User: The target is the SCP2 domain-containing protein from Hadesarchaea archaeon.

Target sequence: MFAELANQNEGAKKLMQGWDKVVQFVVDGEDTREFYLEFKGGKVTFHVGKHPHPAFTMIGNKDIMWKLLTREEDATRAFMAKKYSIQGSLADAMKFGKIGQEVAKTAPSFK

Starting minibinder: SAMFARLAEEKYEVARSRGASPELLSGLRRVIRALREGDEDEEEKTAEEVDRLERATAEWLRSQ

Expert: Every structure and outcome here is a computer prediction, with nothing measured in a lab.

User: Binder F4, in helix 1, rests against target L90, A93 and M94. Will F4→L let the binder engage the target more strongly?

Expert: No, the prediction is weaker binding. L4 reaches only M94, and binder A47 loses its contact with that residue. Leucine seems too small to cover this nonpolar patch.

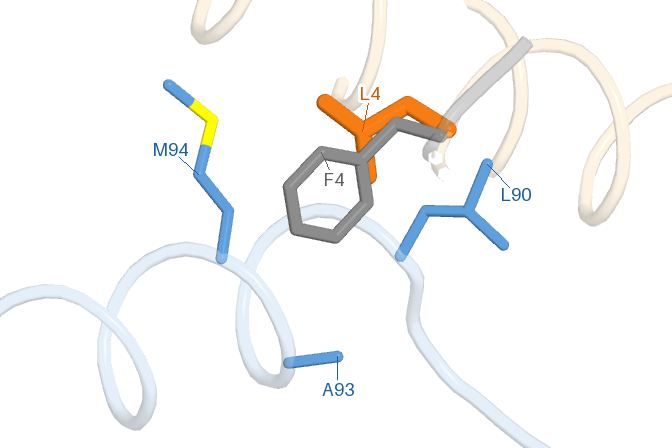
F4→L by target L90, A93 and M94, with the old side chain gray, the new one orange and target residues blue. Dashes in these pictures mark polar contacts in a single prediction; the text follows the consensus of the predictions, so the two can differ.

User: Binder R6 lies against target F79, M80 and the similarly charged K82, hydrogen bonding to the backbone of the first two. Would R6→K give me a better binder?

Expert: No, a worse one is predicted. K6 touches only F79, which suggests that positive charge cannot stand in for arginine's reach and shape.

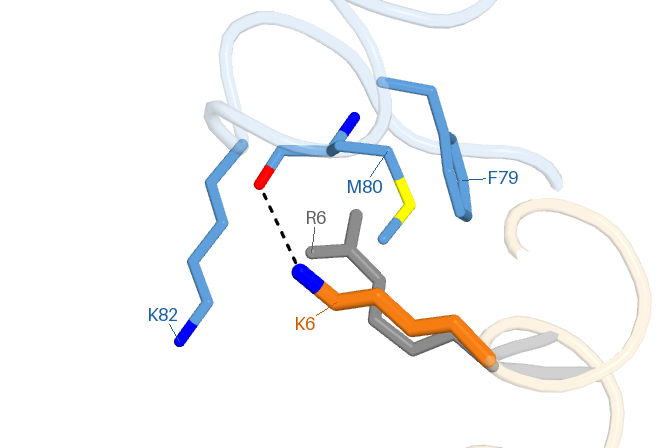
R6→K beside target F79, M80 and K82.

User: Binder K11 hydrogen bonds to the target's G88 backbone. In helix 3, A47 meets target L90, A91 and M94, while D51 hydrogen bonds to target S89 and the L90 and A91 backbone. Does K11→G/A47→L/D51→K make the binder less sticky?

Expert: Yes, far less sticky in the prediction, with no reliable placement on the target. Lost hydrogen bonds or crowding at position 47 could be responsible, but the effects cannot be separated.

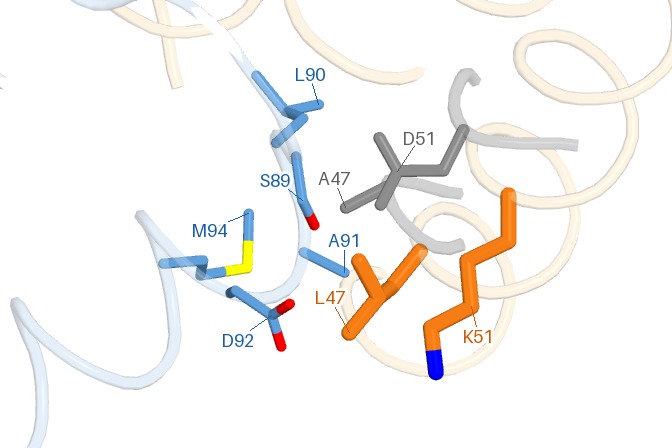
A47→L/D51→K overlaid on the parent's pose, with target S89, L90, A91, D92 and M94.

User: Binder R6 puts a positive charge near target K82. Is R6→E tolerated without loss of affinity?

Expert: No, predicted affinity drops, although E6 forms a salt bridge with K82 and still touches target F79 and M80. That pairing may not repay the cost of putting a shorter, charged side chain against nonpolar residues.

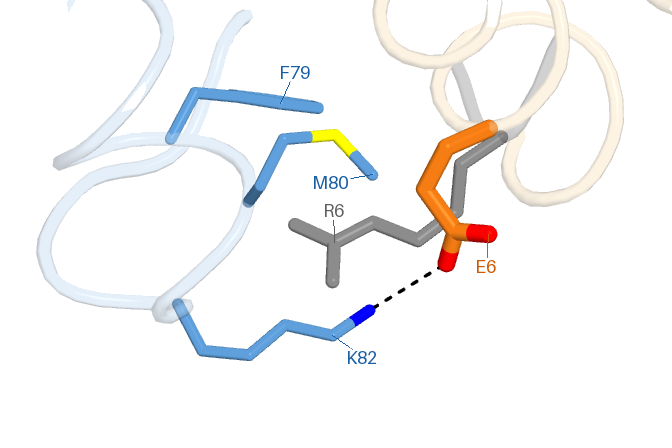
R6→E with target F79, M80 and K82.

User: Binder E10 grazes target F79 and I86, K11 bonds to target G88, and L35 in helix 2 brushes target L90. Is E10→M/K11→F/L35→W worse at binding than the parent sequence?

Expert: Yes, it is predicted to be much worse, and its position on the target is uncertain. Phenylalanine cannot make lysine's side-chain hydrogen bond, and the added rings may not fit, though no single edit can be blamed.

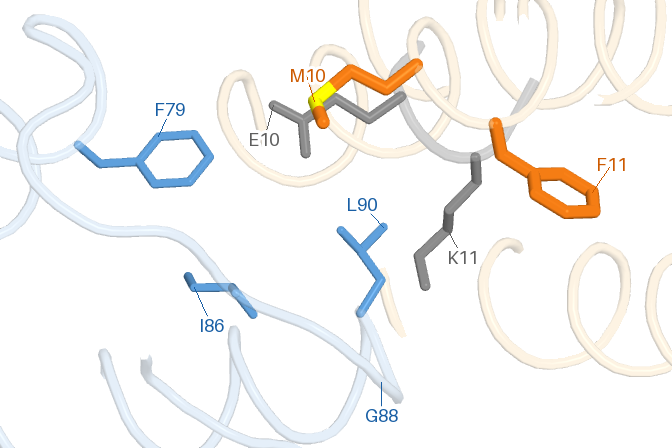
E10→M/K11→F overlaid on the parent's pose, near target F79, I86, G88 and L90.

User: Binder F4 covers target L90, A93 and M94, while E48 and E54 skim target A91 and G88, respectively. Will F4→N/E48→G/E54→Q strengthen engagement?

Expert: No, modelled binding is far weaker, with no trustworthy complex. Asparagine is a poor match for a nonpolar patch and glycine can loosen a helix, so either may contribute.

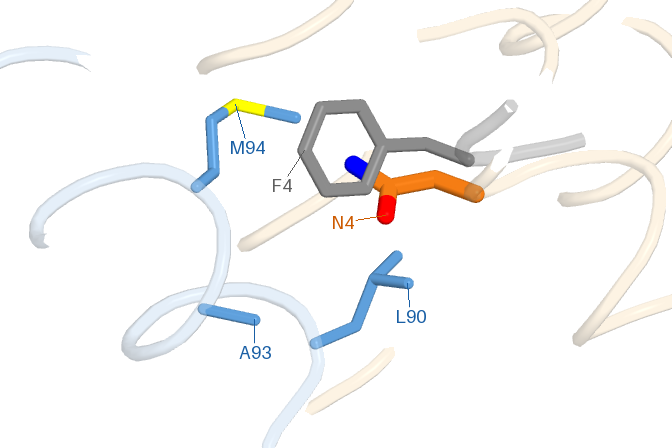
F4→N overlaid on the parent's pose, with target L90, A93 and M94.

User: Binder A2 just reaches target M80, L7 nestles against target F79, I86 and L90, and A47 faces target L90, A91 and M94. Would ordering A2→E/L7→Y/A47→L give me a better binder?

Expert: No, a far worse one is expected, and no dependable binding arrangement emerges. Enlarging two interface residues together might hold the surfaces apart.

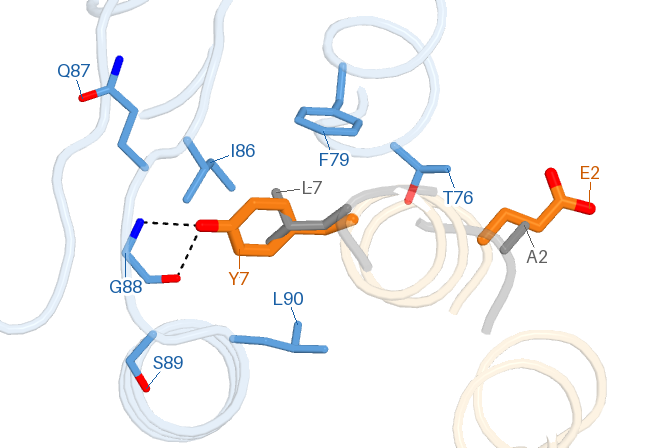
A2→E/L7→Y near target T76, F79, I86 and L90.

User: Binder R6 hydrogen bonds to the target backbone at F79 and M80. With R6→M, does the binder become less sticky?

Expert: No, it is predicted to be equally sticky, and the parent sequence stays. M6 lies against both residues without those bonds. Given the lysine and glutamate designs, covering this patch with arginine or a long neutral side chain appears to matter more than pairing charges.

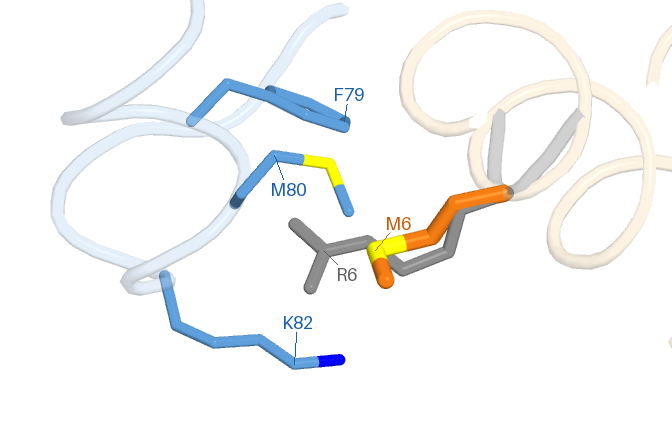
R6→M beside target F79, M80 and K82.

User: Binder A2 has only a glancing contact with target M80. Is A2→L tolerated without loss of affinity?

Expert: Yes, and predicted affinity even improves, so L2 enters the parent sequence. It still only grazes M80, so the contacts do not explain the gain.

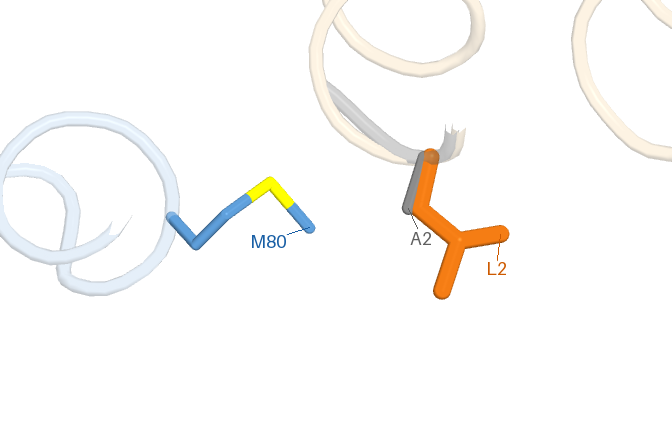
A2→L near target M80.

User: Binder V31, in helix 2, has no consistent contact with the target. Is the V31→A design worse at binding than the parent sequence?

Expert: No, it is predicted to be better, and A31 is carried forward alongside L2. It also stays off the target. A smaller side chain might change how the binder's helices settle together.

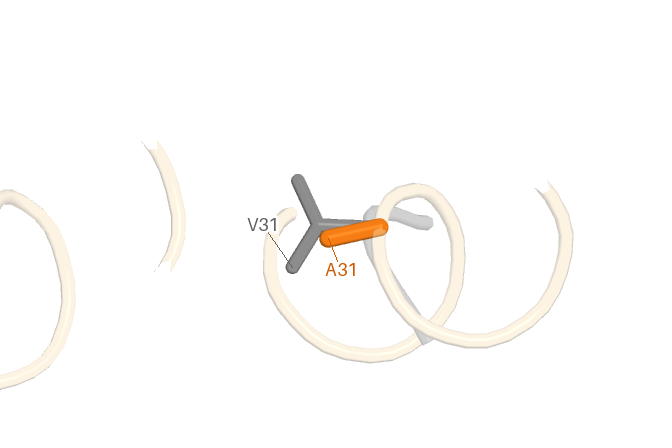
V31→A, with no target residue close enough to draw.

User: Binder T46, in helix 3, also lacks a lasting target contact. Will T46→V let the binder engage more strongly?

Expert: No, about as strongly in the prediction, so T46 stays. Valine is similar in size and adds no contact, which probably leaves the interface undisturbed.

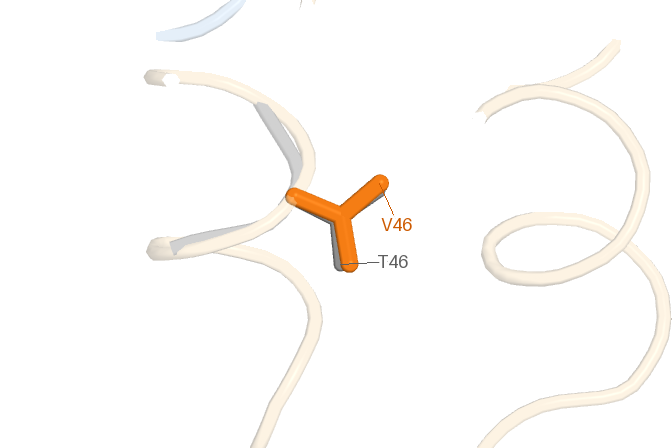
T46→V, with no target residue nearby.

User: Binder F4 and E43 both touch target M94, and D51 bonds to target S89, L90 and A91. Would F4→Y/E43→Y/D51→A give me a better binder?

Expert: No, a much worse one is predicted. Y4 keeps its packing and hydrogen bonds to the target's A93 backbone. Y43 bonds to the target backbone at M94 and K95 and leans on M94 and K98. Binder L35, V50 and E54 gain contacts too. However, A51 hardly reaches target A91, and binder A47 loses its packing. The losses around positions 47 and 51 plausibly outweigh the gains, though no design isolates D51→A.

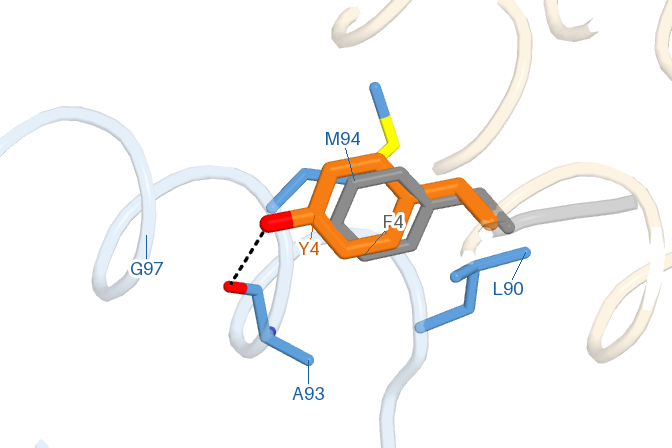
F4→Y with target L90, A93, M94 and G97.

User: Binder L2 brushes target M80. Does L2→S make the binder less sticky?

Expert: No, computed stickiness is about equal, and L2 stays. S2 makes the same faint contact. Since small, polar serine matches leucine, the earlier gain over alanine is unlikely to come from hydrophobic packing.

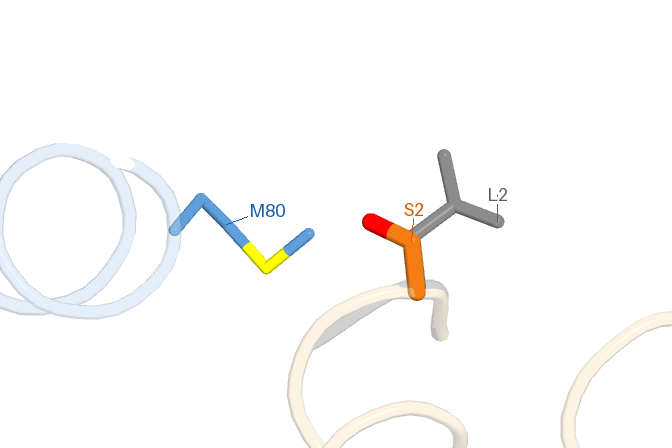
L2→S near target M80.

User: Binder L7 sits against target F79, I86 and L90. Originally, binder E43 and A47 both meet target M94. Is L7→E/E43→T/A47→R tolerated without loss of affinity?

Expert: No, predicted affinity falls sharply, and the binder cannot be placed with confidence. Putting two charged side chains against a mostly nonpolar surface is a likely cause.

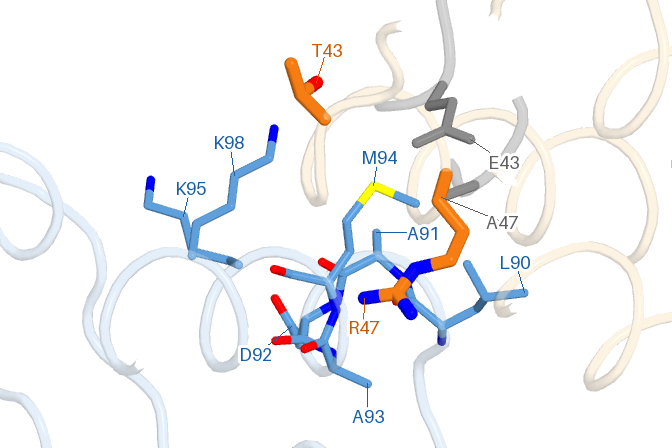
E43→T/A47→R overlaid on the parent's pose, near target L90, A91, M94 and K98.

User: Binder A56, in helix 3, makes no regular target contact. Is A56→E worse at binding than the parent sequence?

Expert: No, the predictions are comparable, and the parent sequence is unchanged. E56 makes no contact either, presumably why its charge matters little.

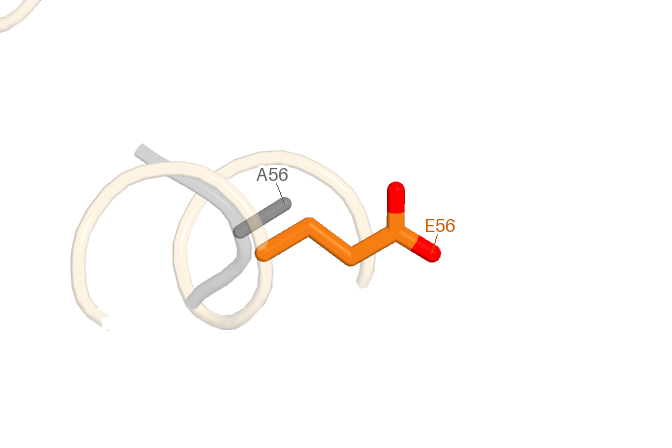
A56→E, with no target residue in range.

User: Binder L7 fills the space by target F79, I86 and L90. Will L7→F strengthen engagement?

Expert: No, modelled binding is about as strong, so L7 stays. F7 touches the same residues, suggesting that this site accepts either hydrophobic shape.

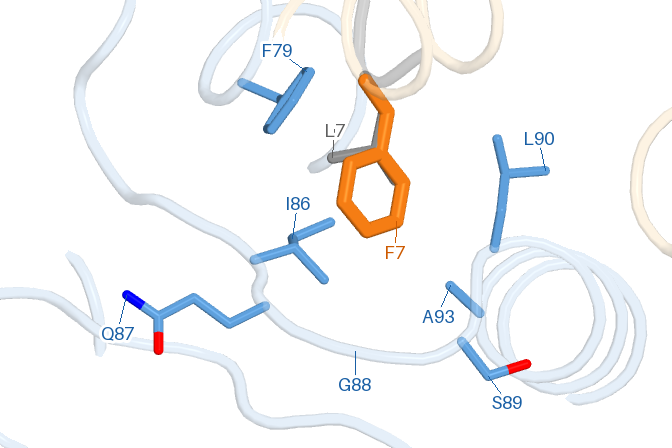
L7→F among target F79, I86, L90 and A93.

User: Binder G27, in helix 2, and A56 and L61, in helix 3, all lack persistent target contacts. Would ordering G27→A/A56→E/L61→E give me a better binder?

Expert: Yes, a better one is predicted, and all three edits join the parent sequence. None contacts the target, yet the interface shifts. Binder K11 now leans on target L90, L35 reaches target M94, and D51 nears the similarly charged target D92. Binder F4 and V50 lose their packing against L90, as does E43 against M94.

Alanine may steady helix 2, and the glutamates may suit exposed positions. A56→E alone changes little, which points to the other edits or the combination.

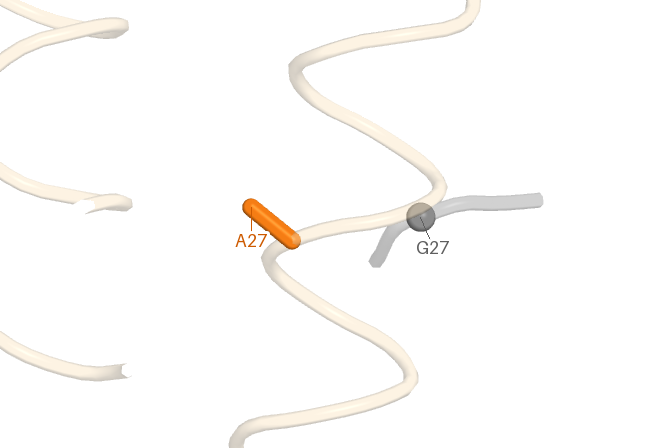
G27→A, with no target residue close by.

User: Binder L7 still meets target F79, I86 and L90. With L7→E alone, does the binder become less sticky?

Expert: Yes, it is predicted to be far less sticky. E7 keeps I86 and L90 but loses F79. Since leucine and phenylalanine both fit, the likely penalty is burying a charge among hydrophobic residues.

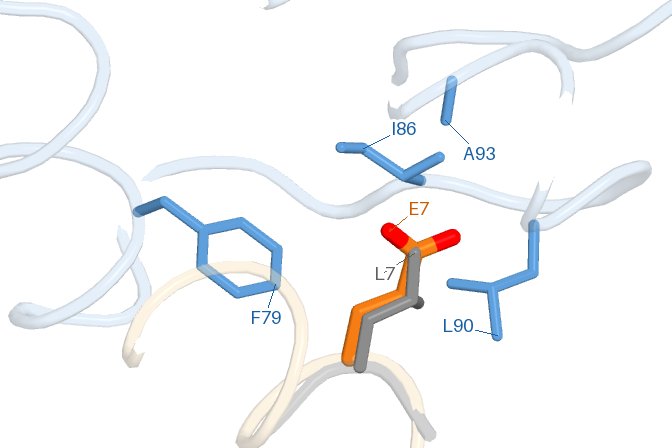
L7→E with target F79, I86, L90 and A93.

User: Binder A47 tucks against target L90, A91 and M94. Is A47→T tolerated without loss of affinity?

Expert: No, computed affinity is lower. T47 touches the same residues, so contacts alone do not explain it. Its branched, polar side chain may fit this close approach poorly, and it favors a helix less than alanine does.

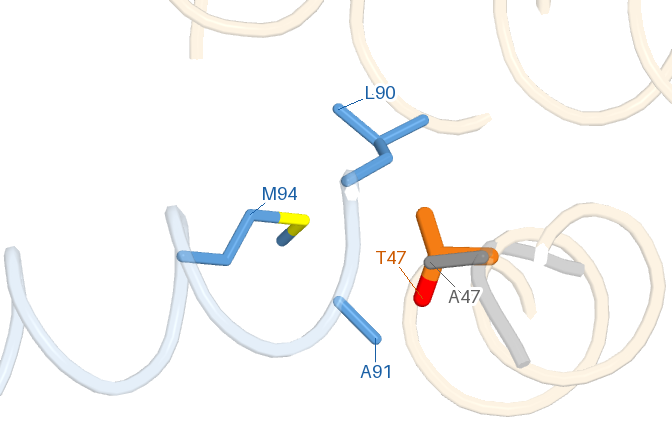
A47→T beside target L90, A91 and M94.

User: Which design is best overall?

Expert: The one carrying A2→L/G27→A/V31→A/A56→E/L61→E is predicted to bind far better than the start, with a confidently modelled interface.

Its sequence: SLMFARLAEEKYEVARSRGASPELLSALRRAIRALREGDEDEEEKTAEEVDRLERETAEWERSQ

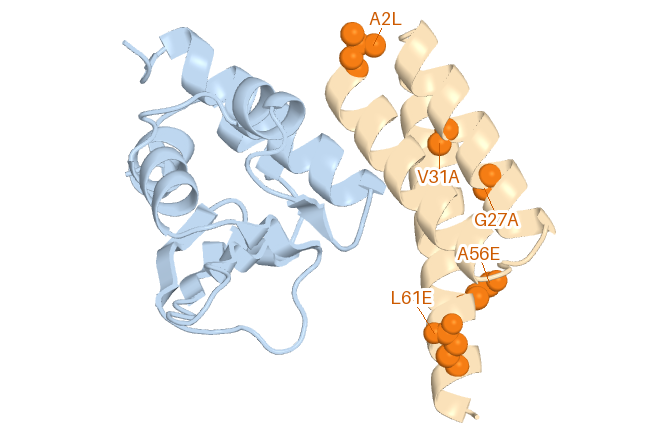
The final complex, with the target pale blue, the binder pale orange and side chains that differ from the start as orange spheres.

User: What does this target want from a binder?

Expert: The predictions favor nonpolar cover for target F79, M80, I86, L90 and M94. On binder helix 1, that means phenylalanine over leucine at 4, arginine or methionine at 6, and leucine or phenylalanine at 7. Binder M3 also rests on target T76 and F79, and binder L35 on target M94. On helix 3, small alanine is preferred at 47.

Binder K11 and D51 supply hydrogen bonds to the target's G88 to A91 stretch. They look worth keeping, although they are only ever changed alongside other residues.

The predictions disfavor glutamate at 7, lysine or glutamate at 6, threonine at 47, and replacing several interface residues at once. They favor preserving the central contacts and refining the supporting helices, since every gain comes from positions with little or no target contact.